Substitutions in a minibinder against a bacterial PIN domain protein

The target is a PIN domain-containing protein from bacteria.

Target sequence: MTLFVDTNVLLDVLAKREPFYSAAAQVWSLAERGEVKACVSAISFNNLYYIIRKAESKDKAREALRLVRDVFEPIAPDARITNQSIDSPLDDFEDAVQFHSAVRAKARYLISRDPGDFPQTGPPVLTPEEFLATWSSSESGRAK

Starting binder sequence: MSFLVRLAAFWLGVELERLRRAGRDGPGAARRTLREIRAELARDSVVSPELKRIANRELSRVHRESVAAYRRRAQ

Co-folded model of the target and the binder:
Amino acid sequence: MTLFVDTNVLLDVLAKREPFYSAAAQVWSLAERGEVKACVSAISFNNLYYIIRKAESKDKAREALRLVRDVFEPIAPDARITNQSIDSPLDDFEDAVQFHSAVRAKARYLISRDPGDFPQTGPPVLTPEEFLATWSSSESGRAK
Amino acid sequence: MSFLVRLAAFWLGVELERLRRAGRDGPGAARRTLREIRAELARDSVVSPELKRIANRELSRVHRESVAAYRRRAQ
């Protein structure tokens, strides 16, 4: 199955943000082992670079981006995704880009710690913990 | 190298630099920062006990180096 992962879930792991860190790290590990296919927006790399460069350094920011790149497939916005995002009623432009990218990727779930930030018109939005509960019901997770 | 080992190495690099910065302010700041880092590491539910042991050894080494460097400058 394909998951689309919100930038904030990646940052929860990289910055060890409790209480979200442990569940988010487990989702990342499932993707690394190939048990799920995981996608992110290409703009997540820009966002992570900016945040980590400001908090730490350019070298640490690039190191973090390599951790993400080695597990997650980036989905690049095209003109259609860009225009849909500009015209979106969502308050956060970057959430709009992620939502439309998740639809493009045909993600089974969008993984975010803030499911209420996304429309109900696309993939179901689960927290990492909610997804892992579904995954632990192994038959539905393994059937894909 | 597995994701979890790479994550632990990434985190340790961040924390070692934090400790070195505190050490430039003196042994008291270094000691407080080391205590904070060790408490954070002890609470970590993802990193293995083996990796925690390795991280704690590196923290001790950098702490000793930072305190020694400060004392040389203070002469």

Every structure and binding outcome described here is a computational prediction, not a measurement.

Mutant 1. With isoleucine in place of Phe3, in the binder's first helix, the modelled interaction gets much stronger. Phenylalanine rests against the target's Trp28 and Glu32. Isoleucine keeps both, reaches target Leu67 and Val71, and adds a backbone hydrogen bond to Glu32. Further along the helix, binder Leu7 now meets target Trp28, and binder Trp11 lies against target Val13 and hydrogen-bonds to its backbone. The compact, branched side chain probably fits this hydrophobic patch better than a flat ring, letting the helix settle. This mutant becomes the incumbent, the best design so far and the basis for further substitutions.

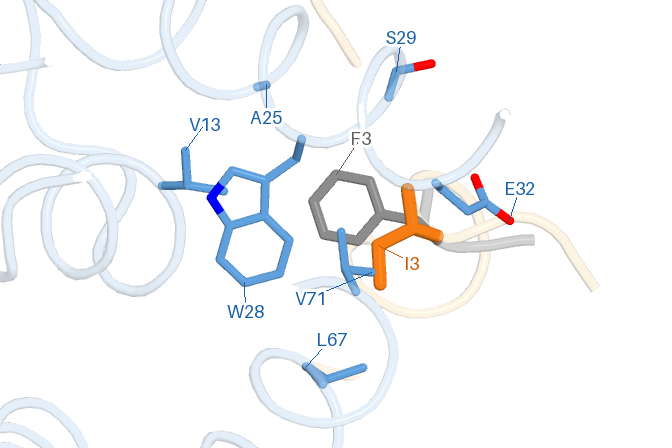
Isoleucine in place of Phe3 near target Trp28, Glu32, Leu67 and Val71, with the old side chain gray, the new one orange and target residues blue. In every panel, a dashed line is a polar contact in that particular model; the description keeps to bonds found in a majority of the models.

Mutant 2. Tyrosine in place of Leu16, also in the first helix, makes the modelled interaction far weaker. Neither residue is in steady contact with the target, so the contacts do not explain the loss. The larger ring may disturb the binder's own packing. Leu16 stays.

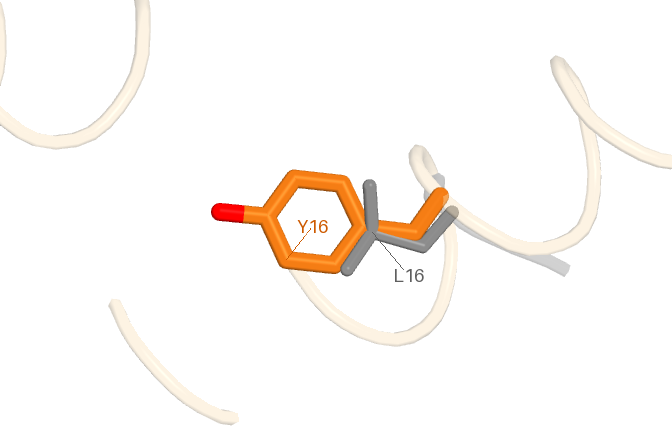
Tyrosine in place of Leu16, with no target residue near enough to be drawn.

Mutant 3. Arginine goes in place of Phe10, and the modelled interaction weakens sharply. In the incumbent, this first-helix ring lies against the target's Lys60, Glu63, Ala64 and Leu67. With arginine, the binder has no reliably predicted position on the target. Despite the charged residues, the site probably presents a largely nonpolar surface, made of alanine, leucine and the carbon stems of lysine and glutamate, which would suit a charged group poorly. Phe10 is retained.

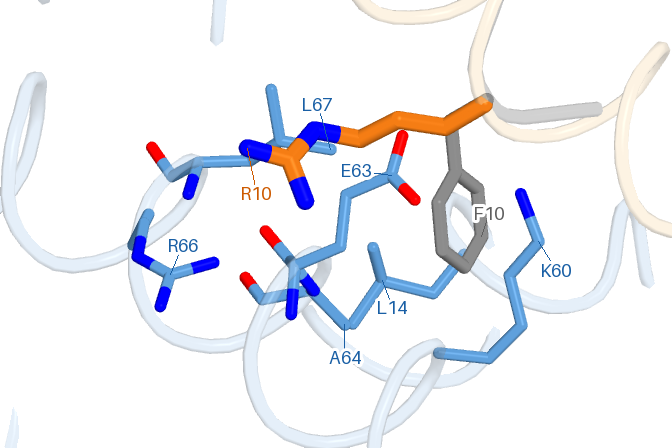
Arginine in place of Phe10, overlaid on the incumbent's pose near target Lys60, Glu63, Ala64 and Leu67.

Mutant 4. Aspartate in place of Glu17, in the first helix, leaves the modelled interaction about the same. Glutamate has no lasting target contact, whereas the shorter aspartate forms a salt bridge with target Lys60. An exposed ion pair may gain little over the contacts both charges already make with water. The substitution is not carried forward.

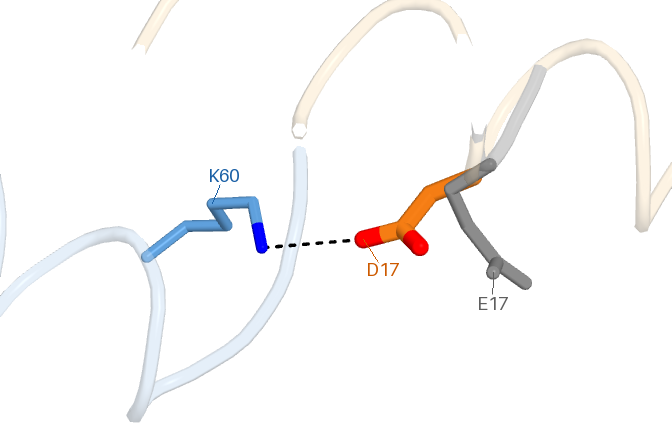
Aspartate in place of Glu17, beside target Lys60.

Mutant 5. This mutant has arginine in place of Met1, serine in place of Phe10 and alanine in place of Val14. Its modelled interaction is much weaker, and its placement on the target is uncertain. Met1, at the binder's tip, only grazes target Glu32, but Phe10 covers the patch around target Ala64 and Leu67, and Val14 leans on target Glu56 and Lys60. Shrinking both helix residues plausibly removes too much nonpolar surface, though this mutant cannot apportion the loss. The incumbent stands.

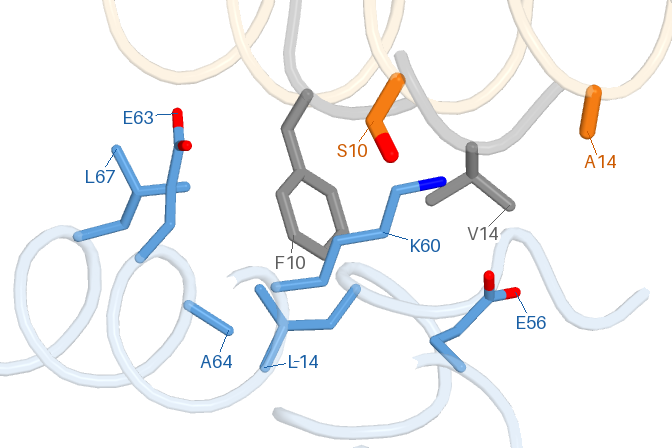
Serine in place of Phe10 and alanine in place of Val14, with target Glu56, Lys60, Glu63, Ala64 and Leu67.

Mutant 6. Putting tyrosine in place of Asp44, in the loop after the second helix, greatly weakens the modelled interaction. Aspartate makes a salt bridge to target Lys16 and a hydrogen bond to target Tyr21. Tyrosine touches both residues but makes neither bond. Binder Trp11 also loses its hydrogen bonds to the backbone of target Val13 and Leu14, while binder Leu4 gains contact with target Ala25 and Ser29. The bulky, neutral ring seems to shift the binder and trade specific polar bonds for less useful packing. Asp44 stays.

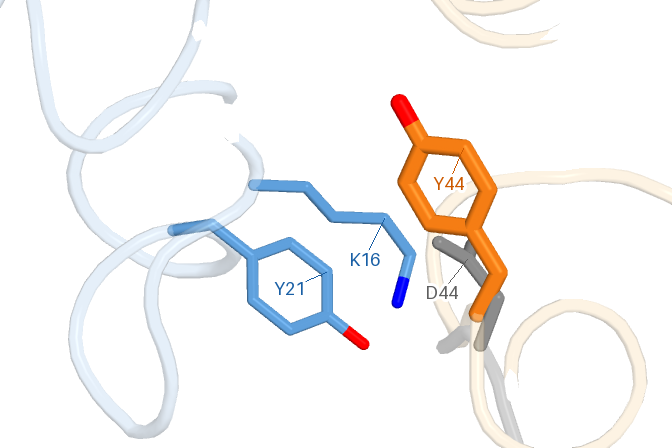
Tyrosine in place of Asp44, next to target Lys16 and Tyr21.

Mutant 7. With serine in place of Phe10 and nothing else altered, the modelled interaction again gets far weaker. The ring's contacts with target Lys60, Glu63, Ala64 and Leu67 give way to no dependable binding arrangement. This substitution alone is therefore enough to produce a loss like that of mutant 5. Since small serine fares like long arginine, the missing hydrophobic ring is the likely common cause. The incumbent is kept.

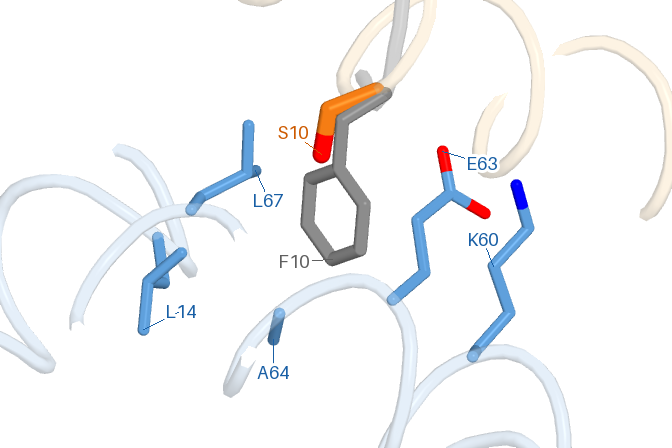
Serine in place of Phe10, superimposed on the incumbent's pose near target Leu14, Lys60, Glu63, Ala64 and Leu67.

Mutant 8. Phenylalanine in place of Ile3, serine in place of Gly26 and alanine in place of Glu40 together weaken the modelled interaction by a wide margin. Position 3 gives up target Leu67 and Val71 and the backbone bond to Glu32, and binder Leu7 parts from target Trp28. Loop position 26 remains off the interface, and Ala40, in the second helix, just brushes target Lys16. Given mutant 1, the return to phenylalanine is the likeliest cause, although the others may contribute. None is adopted.

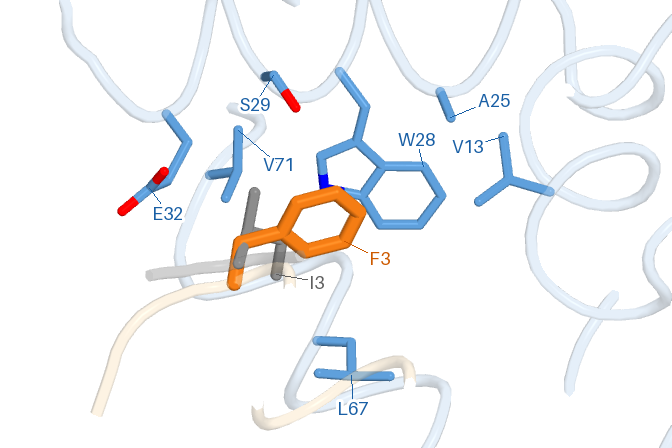
Phenylalanine in place of Ile3, among target Trp28, Glu32, Leu67 and Val71.

Mutant 9. The binder takes proline in place of Ser45, and the modelled interaction is essentially unchanged. This loop serine hydrogen-bonds to target Ser22, while proline makes only glancing contact with target Glu18, Tyr21 and Ser22. Either the bond is worth little or a stiffer loop offsets its loss. The incumbent keeps Ser45.

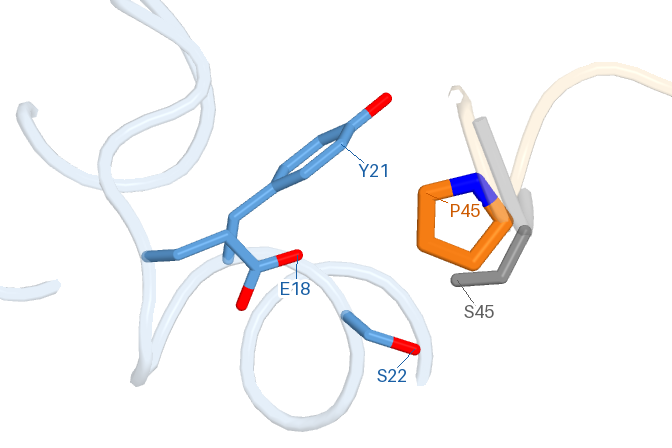
Proline in place of Ser45, near target Glu18, Tyr21 and Ser22.

Mutant 10. Aspartate in place of Glu17, glutamine in place of Ala30 and phenylalanine in place of Val47 make the modelled interaction much stronger. Asp17 now hydrogen-bonds to target Ser57 and rests on Lys60. Position 30, in the second helix, stays clear of the target, and loop residue Phe47 skims target Tyr21 as valine does. Binder Arg18 and Arg21 both gain salt bridges to target Glu56, though binder Trp11 no longer lies against target Val13. The added polar network along the first helix plausibly explains the gain. Asp17 alone made no appreciable difference in mutant 4, so no single substitution can take the credit. All three pass into the new incumbent.

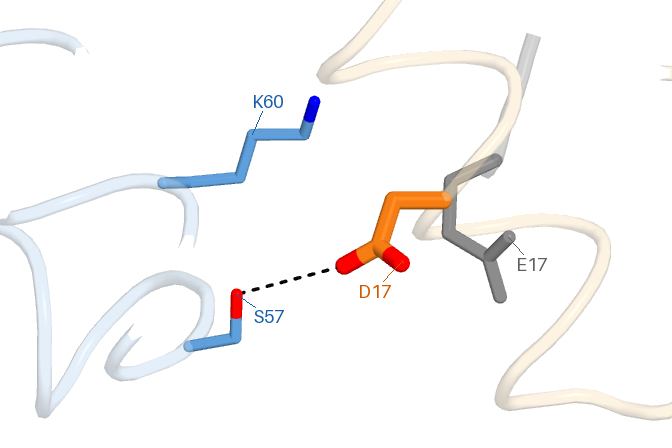
Aspartate in place of Glu17, with target Ser57 and Lys60.

Mutant 11. With aspartate in place of Phe10, lysine in place of Arg18 and leucine in place of Val46, the modelled interaction falls off steeply. No trustworthy placement of the binder emerges. In the incumbent, Phe10 touches target Leu14 as well as its earlier partners, Arg18 pairs with target Glu56, and loop residue Val46 sits on target Ser22 and Ala25. Lysine and leucine are conservative replacements, so a charge at the hydrophobic Phe10 site is the main suspect, in line with mutants 3 and 7. The incumbent remains.

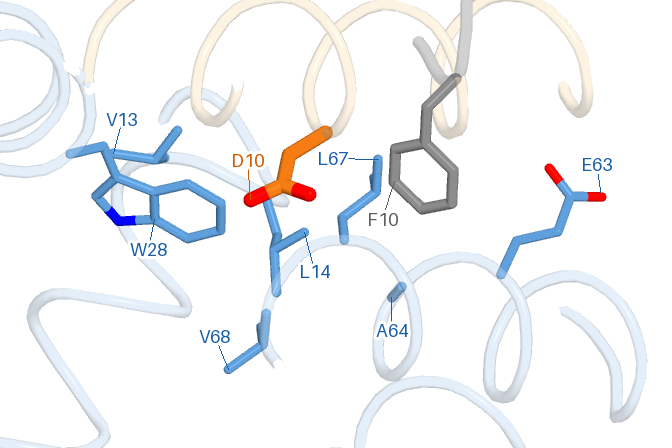
Aspartate in place of Phe10, laid onto the incumbent's pose near target Leu14, Glu63, Ala64 and Leu67.

Mutant 12. The first helix receives isoleucine in place of Leu7, leucine in place of Phe10 and phenylalanine in place of Gly13. The modelled interaction gets far weaker. Ile7 preserves the contacts with target Val13 and Trp28. Leu10 holds target Glu63, Ala64 and Leu67 but loses Leu14 and Lys60, and Phe13 presses on Lys60, which glycine scarcely reaches. Binder Asp17 pairs with that lysine, but binder Arg21 brings a like charge near it. Binder Trp11 loses its bonds to the target backbone and its contact with target Tyr21. Leucine may fill the site incompletely, or Phe13 may displace the helix, and the effects cannot be separated. All three are dropped.

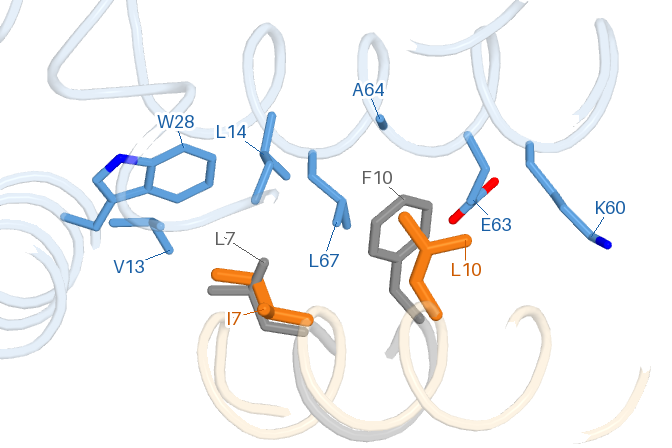
Leucine in place of Phe10 and isoleucine in place of Leu7, with target Val13, Leu14, Trp28, Ala64 and Leu67.

Mutant 13. Tryptophan in place of Phe47 weakens the modelled interaction. It forms a hydrogen bond to target Tyr21, which phenylalanine only skims. However, binder Asp44 loses its salt bridge to target Lys16, and binder Asp17 leaves target Ser57 and Lys60. Accommodating the larger ring may move the binder enough to cost more than the new bond supplies. Phe47 stays.

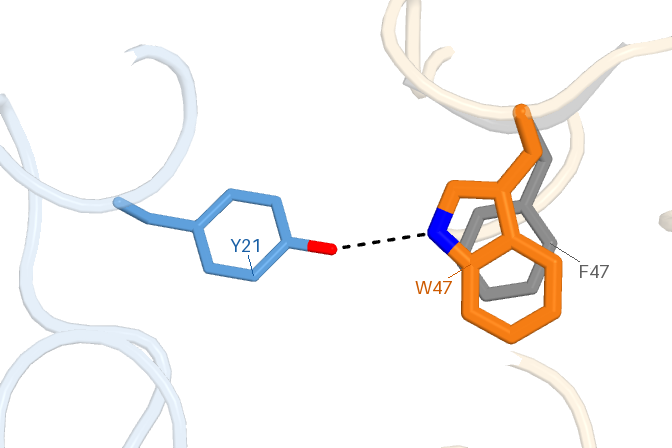
Tryptophan in place of Phe47, beside target Tyr21.

Mutant 14. Here the binder has glutamine in place of Trp11, proline in place of Ser45 and glutamate in place of Leu51, and the modelled interaction is weaker. Trp11 bonds to the backbone of target Val13 and Leu14 and lies against target Lys16 and Tyr21. Glutamine keeps only the Lys16 contact, and binder Asp17 loses its bond to target Ser57. Positions 45 and 51 have no steady target contact before or after. Proline was neutral in mutant 9, which points toward the lost tryptophan, though a charge at position 51 could also unsettle the third helix. The incumbent holds.

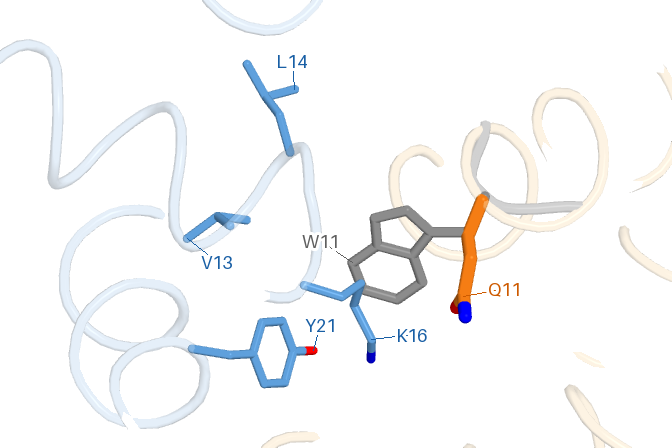
Glutamine in place of Trp11, near target Val13, Leu14, Lys16 and Tyr21.

Mutant 15. Glutamate in place of Asp25, arginine in place of Glu36 and threonine in place of Ser48 give a much weaker modelled interaction. None of these positions, in the loops and second helix, steadily touches the target before or after. Yet binder Trp11 loses its bonds to the target backbone and its contact with target Tyr21. New links from binder Asp17 to target Lys60 and from binder Ser45 to target Ser22 apparently do not compensate. The effect seems indirect, and the contacts do not reveal its origin. The substitutions are discarded.

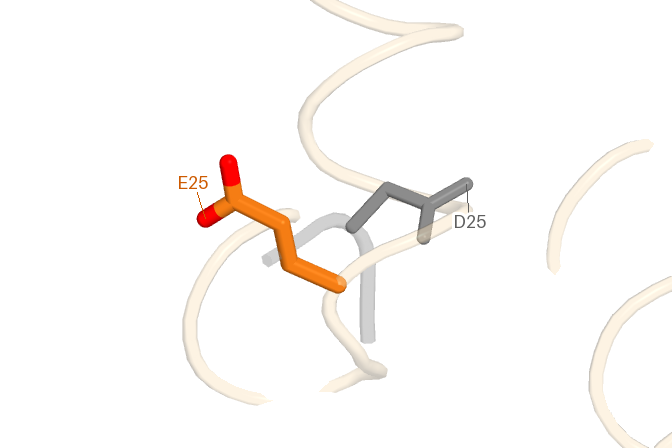
Glutamate in place of Asp25, with the incumbent laid onto the mutant's pose and no target residue close enough to show.

Mutant 16. With glycine in place of Ser2, lysine in place of Leu4 and threonine in place of Gly13, the modelled interaction gets far weaker. Positions 2 and 4 still only graze target Glu32 and Ser29, respectively. Thr13 rests on target Lys60, which also pairs with binder Asp17. Meanwhile, binder Ile3 loses target Leu67 and its backbone bond to Glu32, and binder Trp11 loses its bond to target Val13. A looser helix start or added bulk at position 13 could each unseat the helix. The incumbent is unchanged.

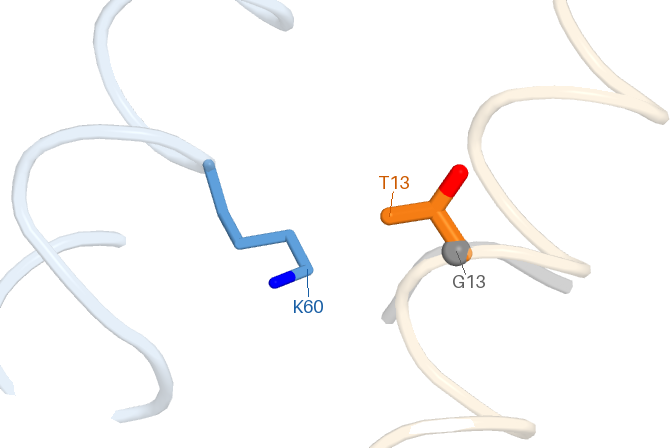
Threonine in place of Gly13, next to target Lys60.

The best design overall is mutant 10, which carries Ile3, Asp17, Gln30 and Phe47. Its modelled interaction is far stronger than that of the starting binder, and its interface is predicted with confidence.

Final binder sequence: MSILVRLAAFWLGVELDRLRRAGRDGPGAQRRTLREIRAELARDSVFSPELKRIANRELSRVHRESVAAYRRRAQ

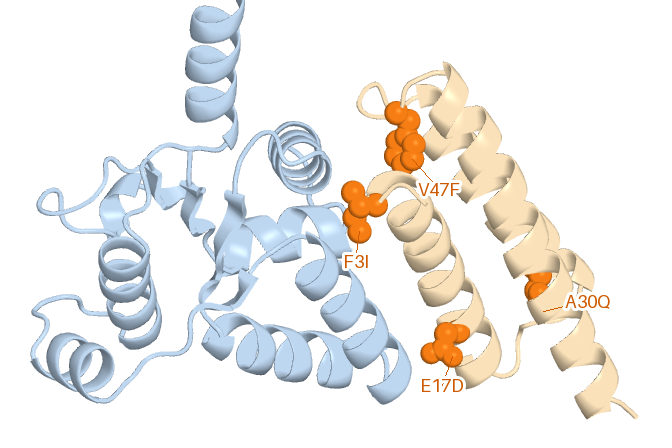
The whole final complex, with the target pale blue, the binder pale orange and side chains that differ from the start as orange spheres.

Against this target, the predictions favor a binder whose first helix carries most of the interface on a hydrophobic face. Position 3 does best with branched isoleucine reaching target Trp28, Leu67 and Val71, supported by binder Leu7. Position 10 favors phenylalanine over the patch around target Leu14, Ala64 and Leu67. Position 11 favors tryptophan, which combines a broad ring with hydrogen bonding to the target backbone at Val13 and Leu14. Binder Val14 and Val46 add smaller nonpolar contacts.

Around this core, the favored design matches the target's polar groups. Binder Arg6 pairs with target Asp70, binder Arg18 and Arg21 with target Glu56, and binder Glu40 and Asp44 with target Lys16, while binder Asp17 bonds to target Ser57.

The predictions argue against polar or charged residues at position 10, phenylalanine at 3, tyrosine at 16 or 44, and tryptophan at 47. Enlarging Gly13 is suspect, though it was only tried alongside other substitutions. Even positions away from the interface need care, and a new peripheral contact is a poor trade when Ile3 or Trp11 loses its hold on the target.